The target is a carrier domain-containing protein from a Bacteroidota bacterium, and the sequence used here may be just one domain of it. The site centres on a helix and its neighbouring loops, where exposed hydrophobic side chains lie among many acidic ones.

Target sequence: MDKREIREFVVGLLKEKLLLFDISGDELNDKFDLVKSGLLDSMAFIDLIAETEEKYEIEIDFEKLADSPGFSTMGGLISFIINA

The starting design is a helical minibinder of 85 residues: MLKKILQEKQEKAEEIFKKVYNKYKGNDEPFKGLFRLYLILFEMNAEYYGRLLEEAKDDDEKEAILEEFLEIRDILIKFKEELSQ

This is the structural model for those sequences.
């Protein structure tokens, strides 16, 4: 797994949600917070994690994720997934 | 427009909860971690909905925002009930 691959996968998942909710945006930089922005609610974020686990056949430690700084930002989430 | 978007998010939230719960039931550690993660995310959602309420233009918009927030809270209650024995 590398950072560019994981970012591309995550962006792909978000494109459908952006389109569904008619949100225009073409920048999901590392500081963009997926939850605080309102793009994803609590369960949609958890579903993103579950889909990542399935795609890469990994087990993400939810408690460690919750303790990670900036885990709900693009950069923080991707960094966590790389080190999982 | 906002009402529609919030209603669609509510229906999806319940589906996602069921999917994730079924995936991790029987695994004590991942399920406890999931609940803790949800609580933190719920606090972030509460802050977001608080801002939406401050910016709401009328009572209809305030009601829609509150309904979505209460649905997210109800999912938290379902988590607590599933952890009970």
């Amino acid at each position: 797994m590398d950072k560019r691959e994981i970012r591309e996968f995550v962006v792909g998942l978000l494109k459908e949600k952006l389109l569904l909710f008619d949100i225009s945006g073409d920048e999901l930089n590392d500081k963009f917070d997926l939850v605080k922005s309102g793009l994803l609610d609590s369960m949609a974020f958890i579903d993103l994690i579950a889909e990542t686990e399935e795609k890469y056949e990994i087990e993400i430690d939810f408690e460690k994720l919750a303790d990670s700084p900036g885990f709900s930002t693009m950069g923080g989430l991707i960094s966590f997934i790389i080190n999982a | 427009m906002l009402k529609k978007i919030l209603q669609e998010k509510q229906e999806k939230a319940e589906e996602i909860f069921k999917k994730v719960y079924n995936k991790y039931k029987g695994n004590d550690e991942p399920f406890k971690g999931l609940f803790r993660l949800y609580l933190i995310l719920f606090e972030m959602n509460a802050e977001y909905y608080g801002r939406l309420l401050e910016e709401a233009k009328d009572d209809d918009e305030k009601e829609a925002i509150l309904e979505e927030f209460l649905e997210i809270r109800d999912i938290l209650i379902k988590f607590k009930e599933e952890l009970s024995q």

All structures and binding outcomes here are computer predictions, not measurements. Each step makes one or more swaps in the binder and is compared with the best design so far.

## Step 1: position 30

Changing proline 30 to lysine makes predicted binding stronger, and the swap is kept. The proline, in the binder's third helix, only grazed the target's Phe62. Lysine lies against that ring, forms a salt bridge with Glu53 and hydrogen-bonds to the backbone of Ile60. A long carbon chain with a positive tip seems well matched to this hydrophobic spot with an acidic edge.

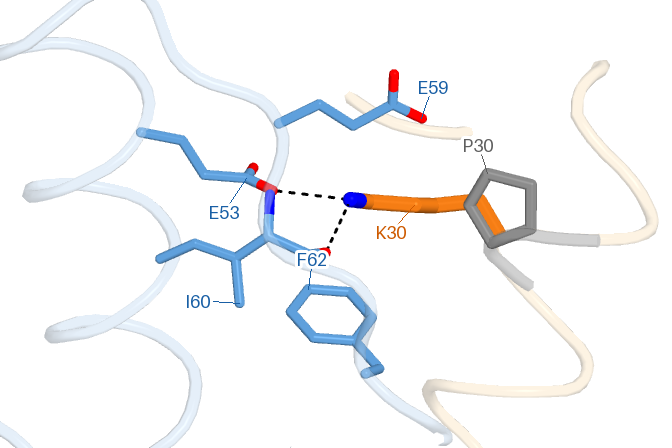
Proline 30 to lysine, with the old side chain in gray, the new one in orange and the target's Glu53, Glu59, Ile60 and Phe62 in blue. The close-ups each come from a single predicted structure, whose polar contacts are dashed; the text counts only contacts that most of the models share.

## Step 2: position 23

With lysine 23 to leucine, the design ranks about the same, so lysine stays. In the best design so far, this second-helix lysine rests on the target's Ala50, which leucine only brushes. That contact appears to matter little.

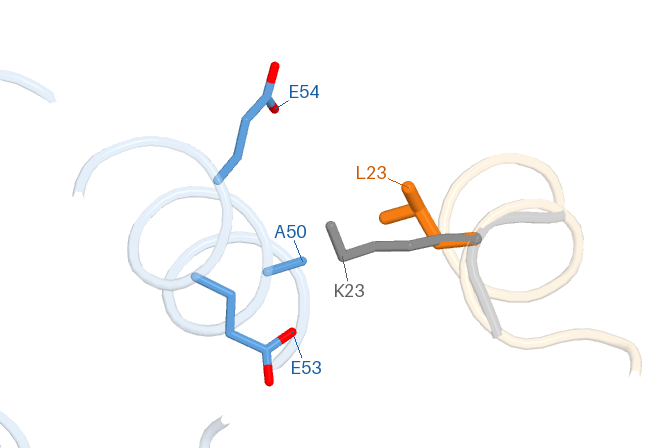
Lysine 23 to leucine, near the target's Ala50, Glu53 and Glu54.

## Step 3: positions 8, 30, 37 and 75

Glutamate 8 to alanine, lysine 30 to glycine, leucine 37 to isoleucine and isoleucine 75 to leucine together give weaker predicted binding and are dropped. Glycine gives up the bonds to the target's Glu53 and Ile60, and Leu75 draws away from Met43. Ile37 keeps its hydrophobic partners and adds Leu65, while position 8 stays marginal. Losing the lysine is a plausible cause, though the swaps cannot be separated.

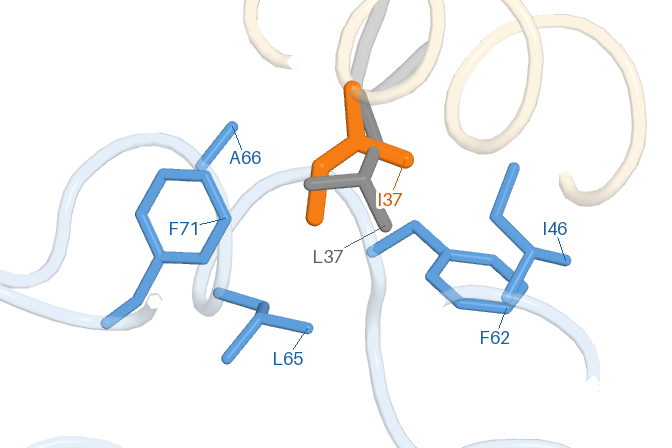
Leucine 37 to isoleucine, among the target's Ile46, Phe62, Leu65, Ala66 and Phe71.

## Step 4: positions 8 and 38

Pairing glutamate 8 to arginine with tyrosine 38 to isoleucine leaves predicted binding essentially unchanged, and neither is adopted. Arg8 settles against the target's Leu20 and Phe21. Ile38 holds Ile46 but loses the tyrosine's reach to Ser42 and Met43, and backbone hydrogen bonds to the target's Ser42 and Gly38 disappear. A gain may be offsetting a loss.

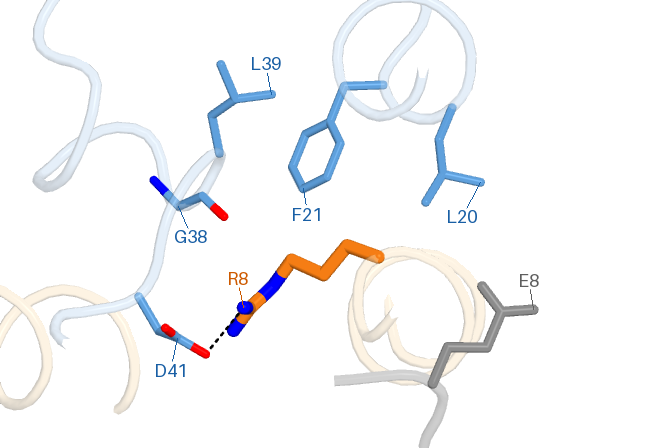
Glutamate 8 to arginine near the target's Leu20 and Phe21, with the old binder laid onto the new pose.

## Step 5: position 30

The variant with lysine 30 to phenylalanine is expected to be a weaker binder and is set aside. The ring leans on the target's Glu59 and keeps none of the lysine's contacts with Glu53, Ile60 or Phe62. Hydrophobic bulk apparently cannot replace a flexible, charged side chain here.

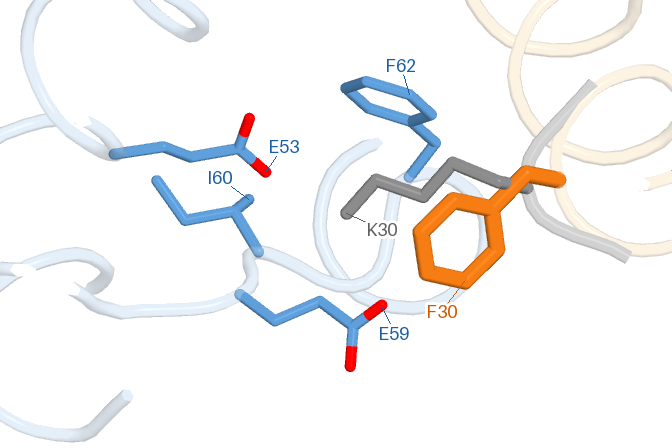
Lysine 30 to phenylalanine, beside the target's Glu53, Glu59, Ile60 and Phe62.

## Step 6: position 45

Swapping asparagine 45 to proline ranks far lower and is rejected. The asparagine sits against the target's Asp41 and hydrogen-bonds to both the side chain and backbone of Ser42. With proline, the binder cannot be placed reliably. Proline lacks a backbone NH and probably distorts the third helix where it crosses the site.

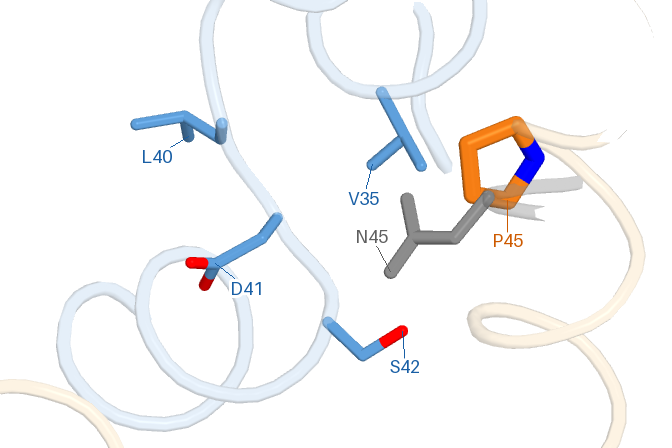
Asparagine 45 to proline, by the target's Asp41 and Ser42.

## Step 7: position 20

Predicted binding is weaker with valine 20 to phenylalanine, so valine remains. From the second helix, valine touches the target's Met43 and Ile46. The ring keeps Ile46 but trades Met43 for Ala50, suggesting that it is too large for the valine's niche.

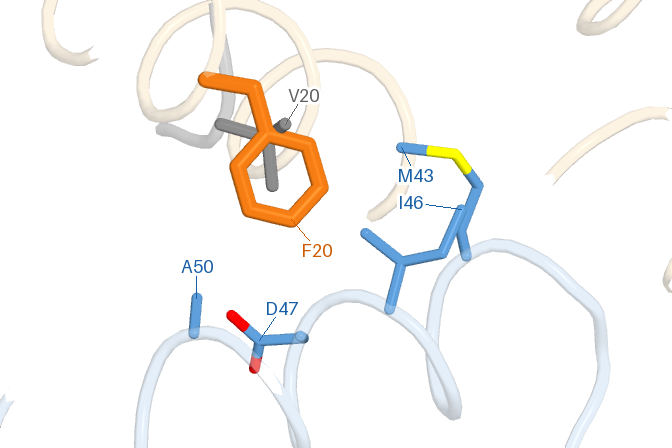
Valine 20 to phenylalanine, facing the target's Met43, Ile46 and Ala50.

## Step 8: positions 13, 20, 40 and 45

Combining alanine 13 to leucine, valine 20 to glutamate, isoleucine 40 to methionine and asparagine 45 to phenylalanine ranks far lower, and the set is discarded. No trustworthy model of the complex emerges. The original residues covered the target's Met43, Ile46, Ala66, Phe71 and Ser42. A charge facing hydrophobic surface and extra bulk in close quarters could each do harm.

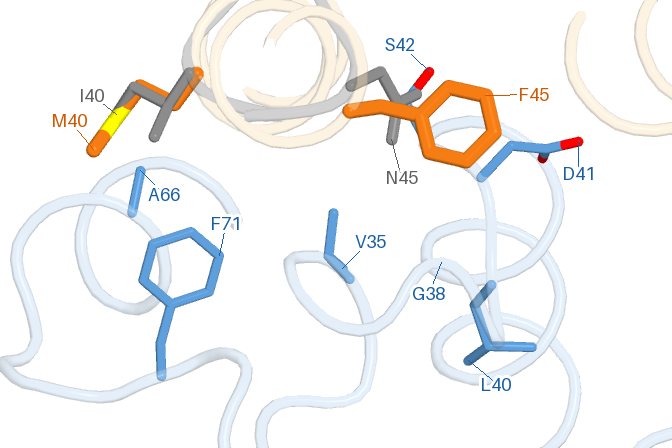
Asparagine 45 to phenylalanine and isoleucine 40 to methionine, near the target's Asp41, Ser42, Ala66 and Phe71.

## Step 9: position 34

Shortening leucine 34 to valine makes no real difference to the ranking, and leucine is retained. Both side chains meet the target's Ile46 and Phe62, so this third-helix position seems to tolerate aliphatic residues of different sizes.

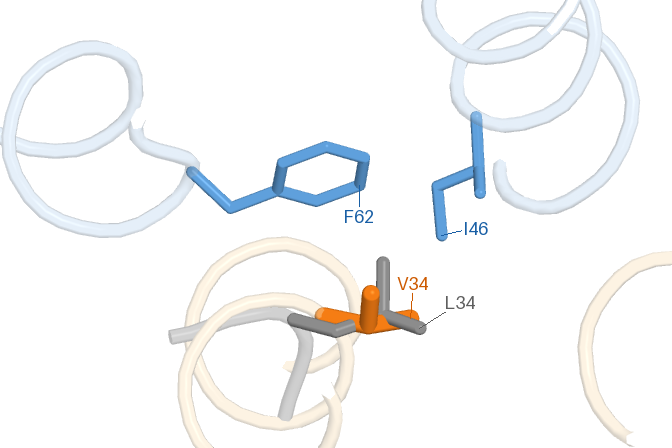
Leucine 34 to valine, against the target's Ile46 and Phe62.

## Step 10: positions 1, 20, 33 and 34

Methionine 1 to asparagine, valine 20 to isoleucine, glycine 33 to serine and leucine 34 to isoleucine yield stronger predicted binding, and all four carry forward. Ile20 still meets the target's Met43 and Ile46, and Ile34 still meets Ile46 and Phe62. Ser33 stays peripheral and Asn1 has no lasting partner. Elsewhere, the binder's Lys23, Lys30 and Arg36 gain salt bridges to Glu54, Glu59 and Glu63, respectively. A subtly better fit may bring those charges together, but no single swap can be credited.

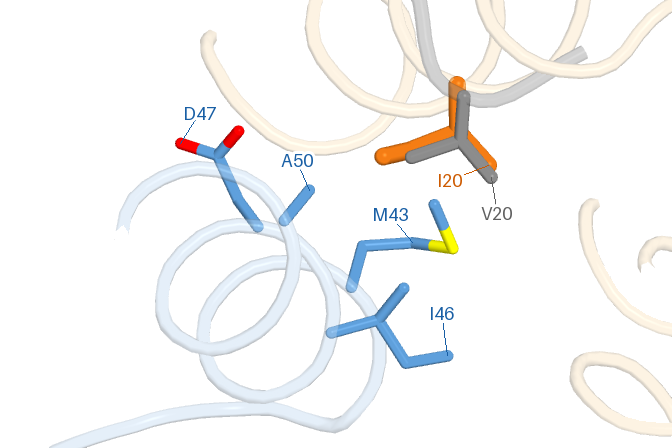
Valine 20 to isoleucine, facing the target's Met43, Ile46, Asp47 and Ala50.

## Step 11: positions 22 and 44

With asparagine 22 to glutamate and methionine 44 to isoleucine, the design ranks higher and becomes the best design so far. Position 22 stays clear of the target. Ile44 keeps the target's Val35 and Lys36 but lets go of Phe71. The binder's Lys9 gains a salt bridge to Asp41 and its Tyr24 reaches Ala50, while other polar contacts lapse. These mixed changes do not clearly explain the gain.

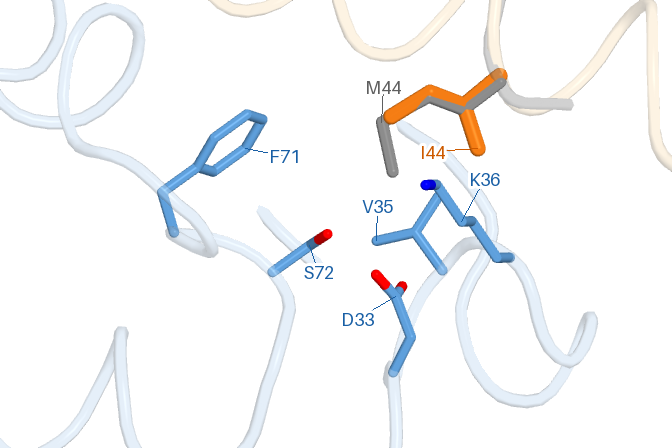
Methionine 44 to isoleucine, near the target's Val35, Lys36 and Phe71.

## Step 12: position 41

Changing leucine 41 to tyrosine makes predicted binding much weaker, and leucine stays. It nestles among the target's Val35, Ser42, Phe45, Ile46 and Phe71, with a backbone hydrogen bond to Ser42. Tyrosine reaches Ser72 but loses Ile46 and that bond, and the binder's Leu37 parts from Phe45. The pocket probably cannot accommodate a long ring with a polar tip.

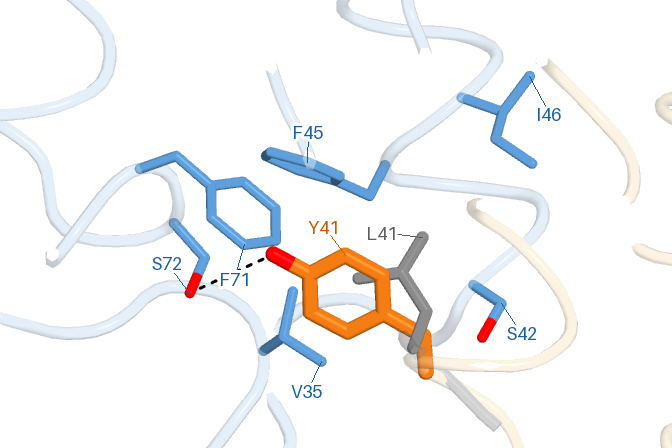
Leucine 41 to tyrosine, among the target's Val35, Ser42, Phe45, Ile46, Phe71 and Ser72.

## Step 13: positions 34, 37, 41 and 42

Isoleucine 34 to glutamate, leucine 37 to glutamate, leucine 41 to glutamate and phenylalanine 42 to tyrosine together rank far lower and are abandoned. The binder's placement becomes uncertain. Its Ile34, Leu37 and Leu41 had covered the target's Phe45, Ile46, Phe62 and Phe71, whereas its Phe42 hardly took part. Burying negative charges on that patch, within an already acidic site, is likely costly.

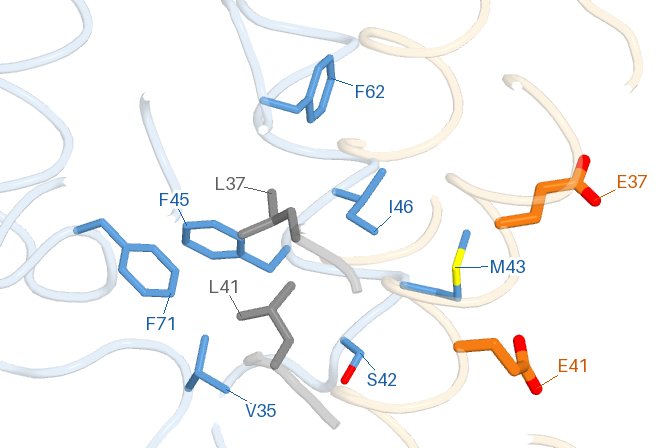
Leucine 41 to glutamate and leucine 37 to glutamate by the target's Phe45, Ile46, Phe62 and Phe71, with the variant laid onto the earlier design's pose.

## Step 14: positions 45 and 71

Predicted binding holds roughly level with asparagine 45 to methionine and glutamate 71 to threonine, and neither is kept. Met45 lies along the target's Asp41 and Ser42 without the asparagine's hydrogen bonds, while the binder's position 71 makes no stable contact. Those bonds thus look dispensable, which suggests that proline failed here mainly through its effect on the helix.

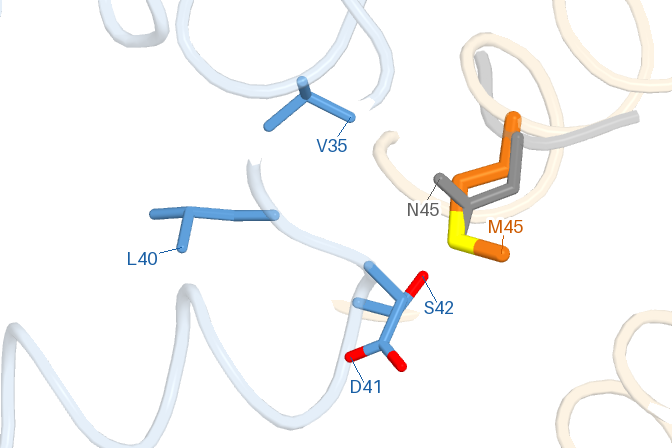
Asparagine 45 to methionine, by the target's Asp41 and Ser42.

## Step 15: position 48

A design carrying tyrosine 48 to asparagine is expected to be a weaker binder, so tyrosine is retained. Its ring covers the target's loop at Ser37 and Gly38. Asparagine instead hydrogen-bonds to the backbone of Val35 and Lys36, and the binder's Arg51 loses its own bond to Lys36. The new bonds apparently do not repay the lost cover.

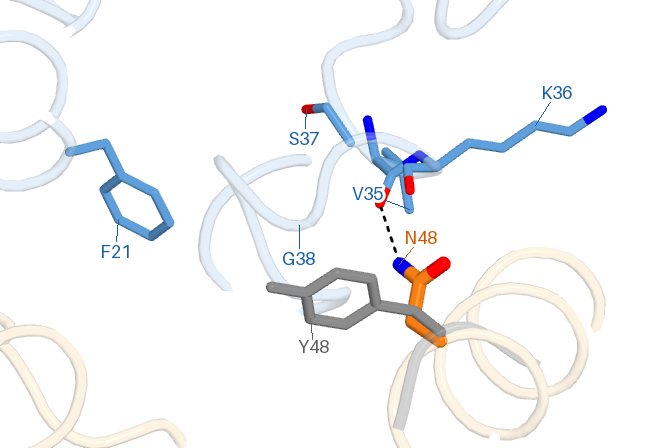
Tyrosine 48 to asparagine, along the target's Val35, Lys36, Ser37 and Gly38.

## Step 16: positions 16 and 36

Isoleucine 16 to serine with arginine 36 to lysine ranks lower, and both are dropped. Lys36 preserves the salt bridge to the target's Glu63. Ser16 keeps only Met43, where isoleucine also spanned Ala44 and Asp47, and the binder's Ala13 slips off Met43. Thinner packing is the likelier cause, though neither swap is tested alone.

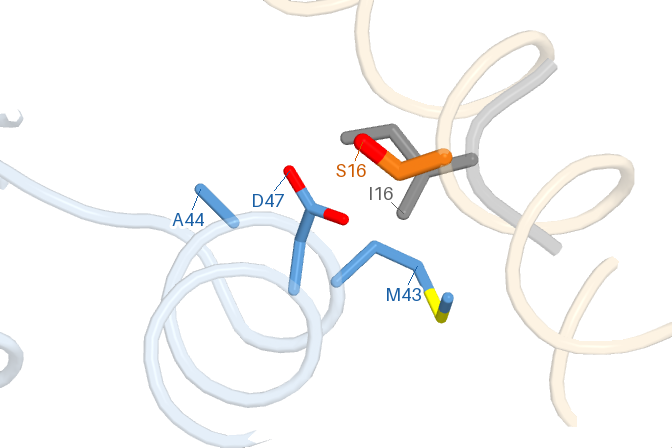
Isoleucine 16 to serine, opposite the target's Met43, Ala44 and Asp47.

## Step 17: position 38

With tyrosine 38 to valine, predicted binding is much weaker, and the swap is rejected. Valine touches the target's Ile46 but not Ser42 or Met43, and the binder's Ile20 also loses Met43. Lost cover may be responsible, yet isoleucine shed the same direct contacts in step 4 without an overall penalty. Its extra carbon, the accompanying Arg8 or the earlier background could explain the difference.

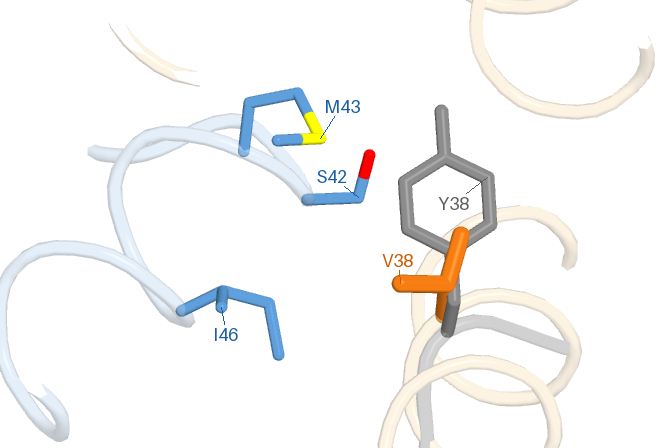
Tyrosine 38 to valine, beside the target's Ser42, Met43 and Ile46.

## What the target wants

The best design overall comes from step 11 and combines the swaps of steps 1, 10 and 11. It ranks far higher than the start, with a confidently modelled interface.

Final sequence: NLKKILQEKQEKAEEIFKKIYEKYKGNDEKFKSIFRLYLILFEINAEYYGRLLEEAKDDDEKEAILEEFLEIRDILIKFKEELSQ

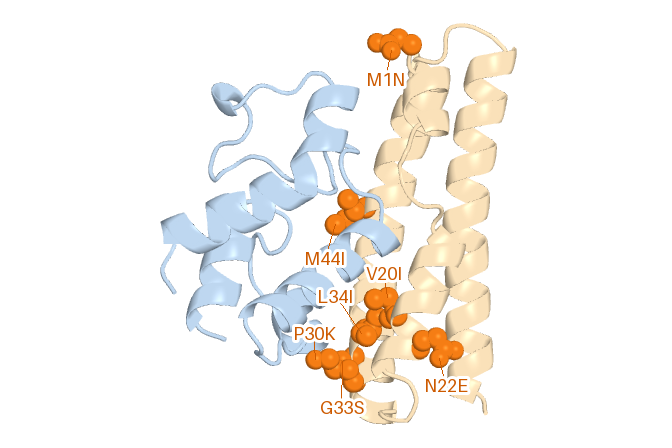
The final complex, with the target in pale blue, the binder in pale orange and side chains that differ from the start as orange spheres.

The predictions favor an unbroken third helix laying aliphatic side chains at binder positions 34, 37 and 41 across the target's Phe45, Ile46, Phe62 and Phe71, with leucine preferred to tyrosine at 41. The binder's Ile16, Ile20 and Tyr38 enclose the target's Met43, and its Tyr48 covers the loop at Ser37 and Gly38. At the acidic rim, lysine at binder position 30 has the clearest support, pairing with the target's Glu53. Binder positions 23 and 45 appear more forgiving, as does the choice of aliphatic residue at 34.

The models argue against acidic residues on the hydrophobic face, proline at binder position 45 and the aromatic swaps tried at 20, 30 and 41. They also disfavor valine at 38, asparagine at 48 and probably serine at 16, all of which leave target surface less covered.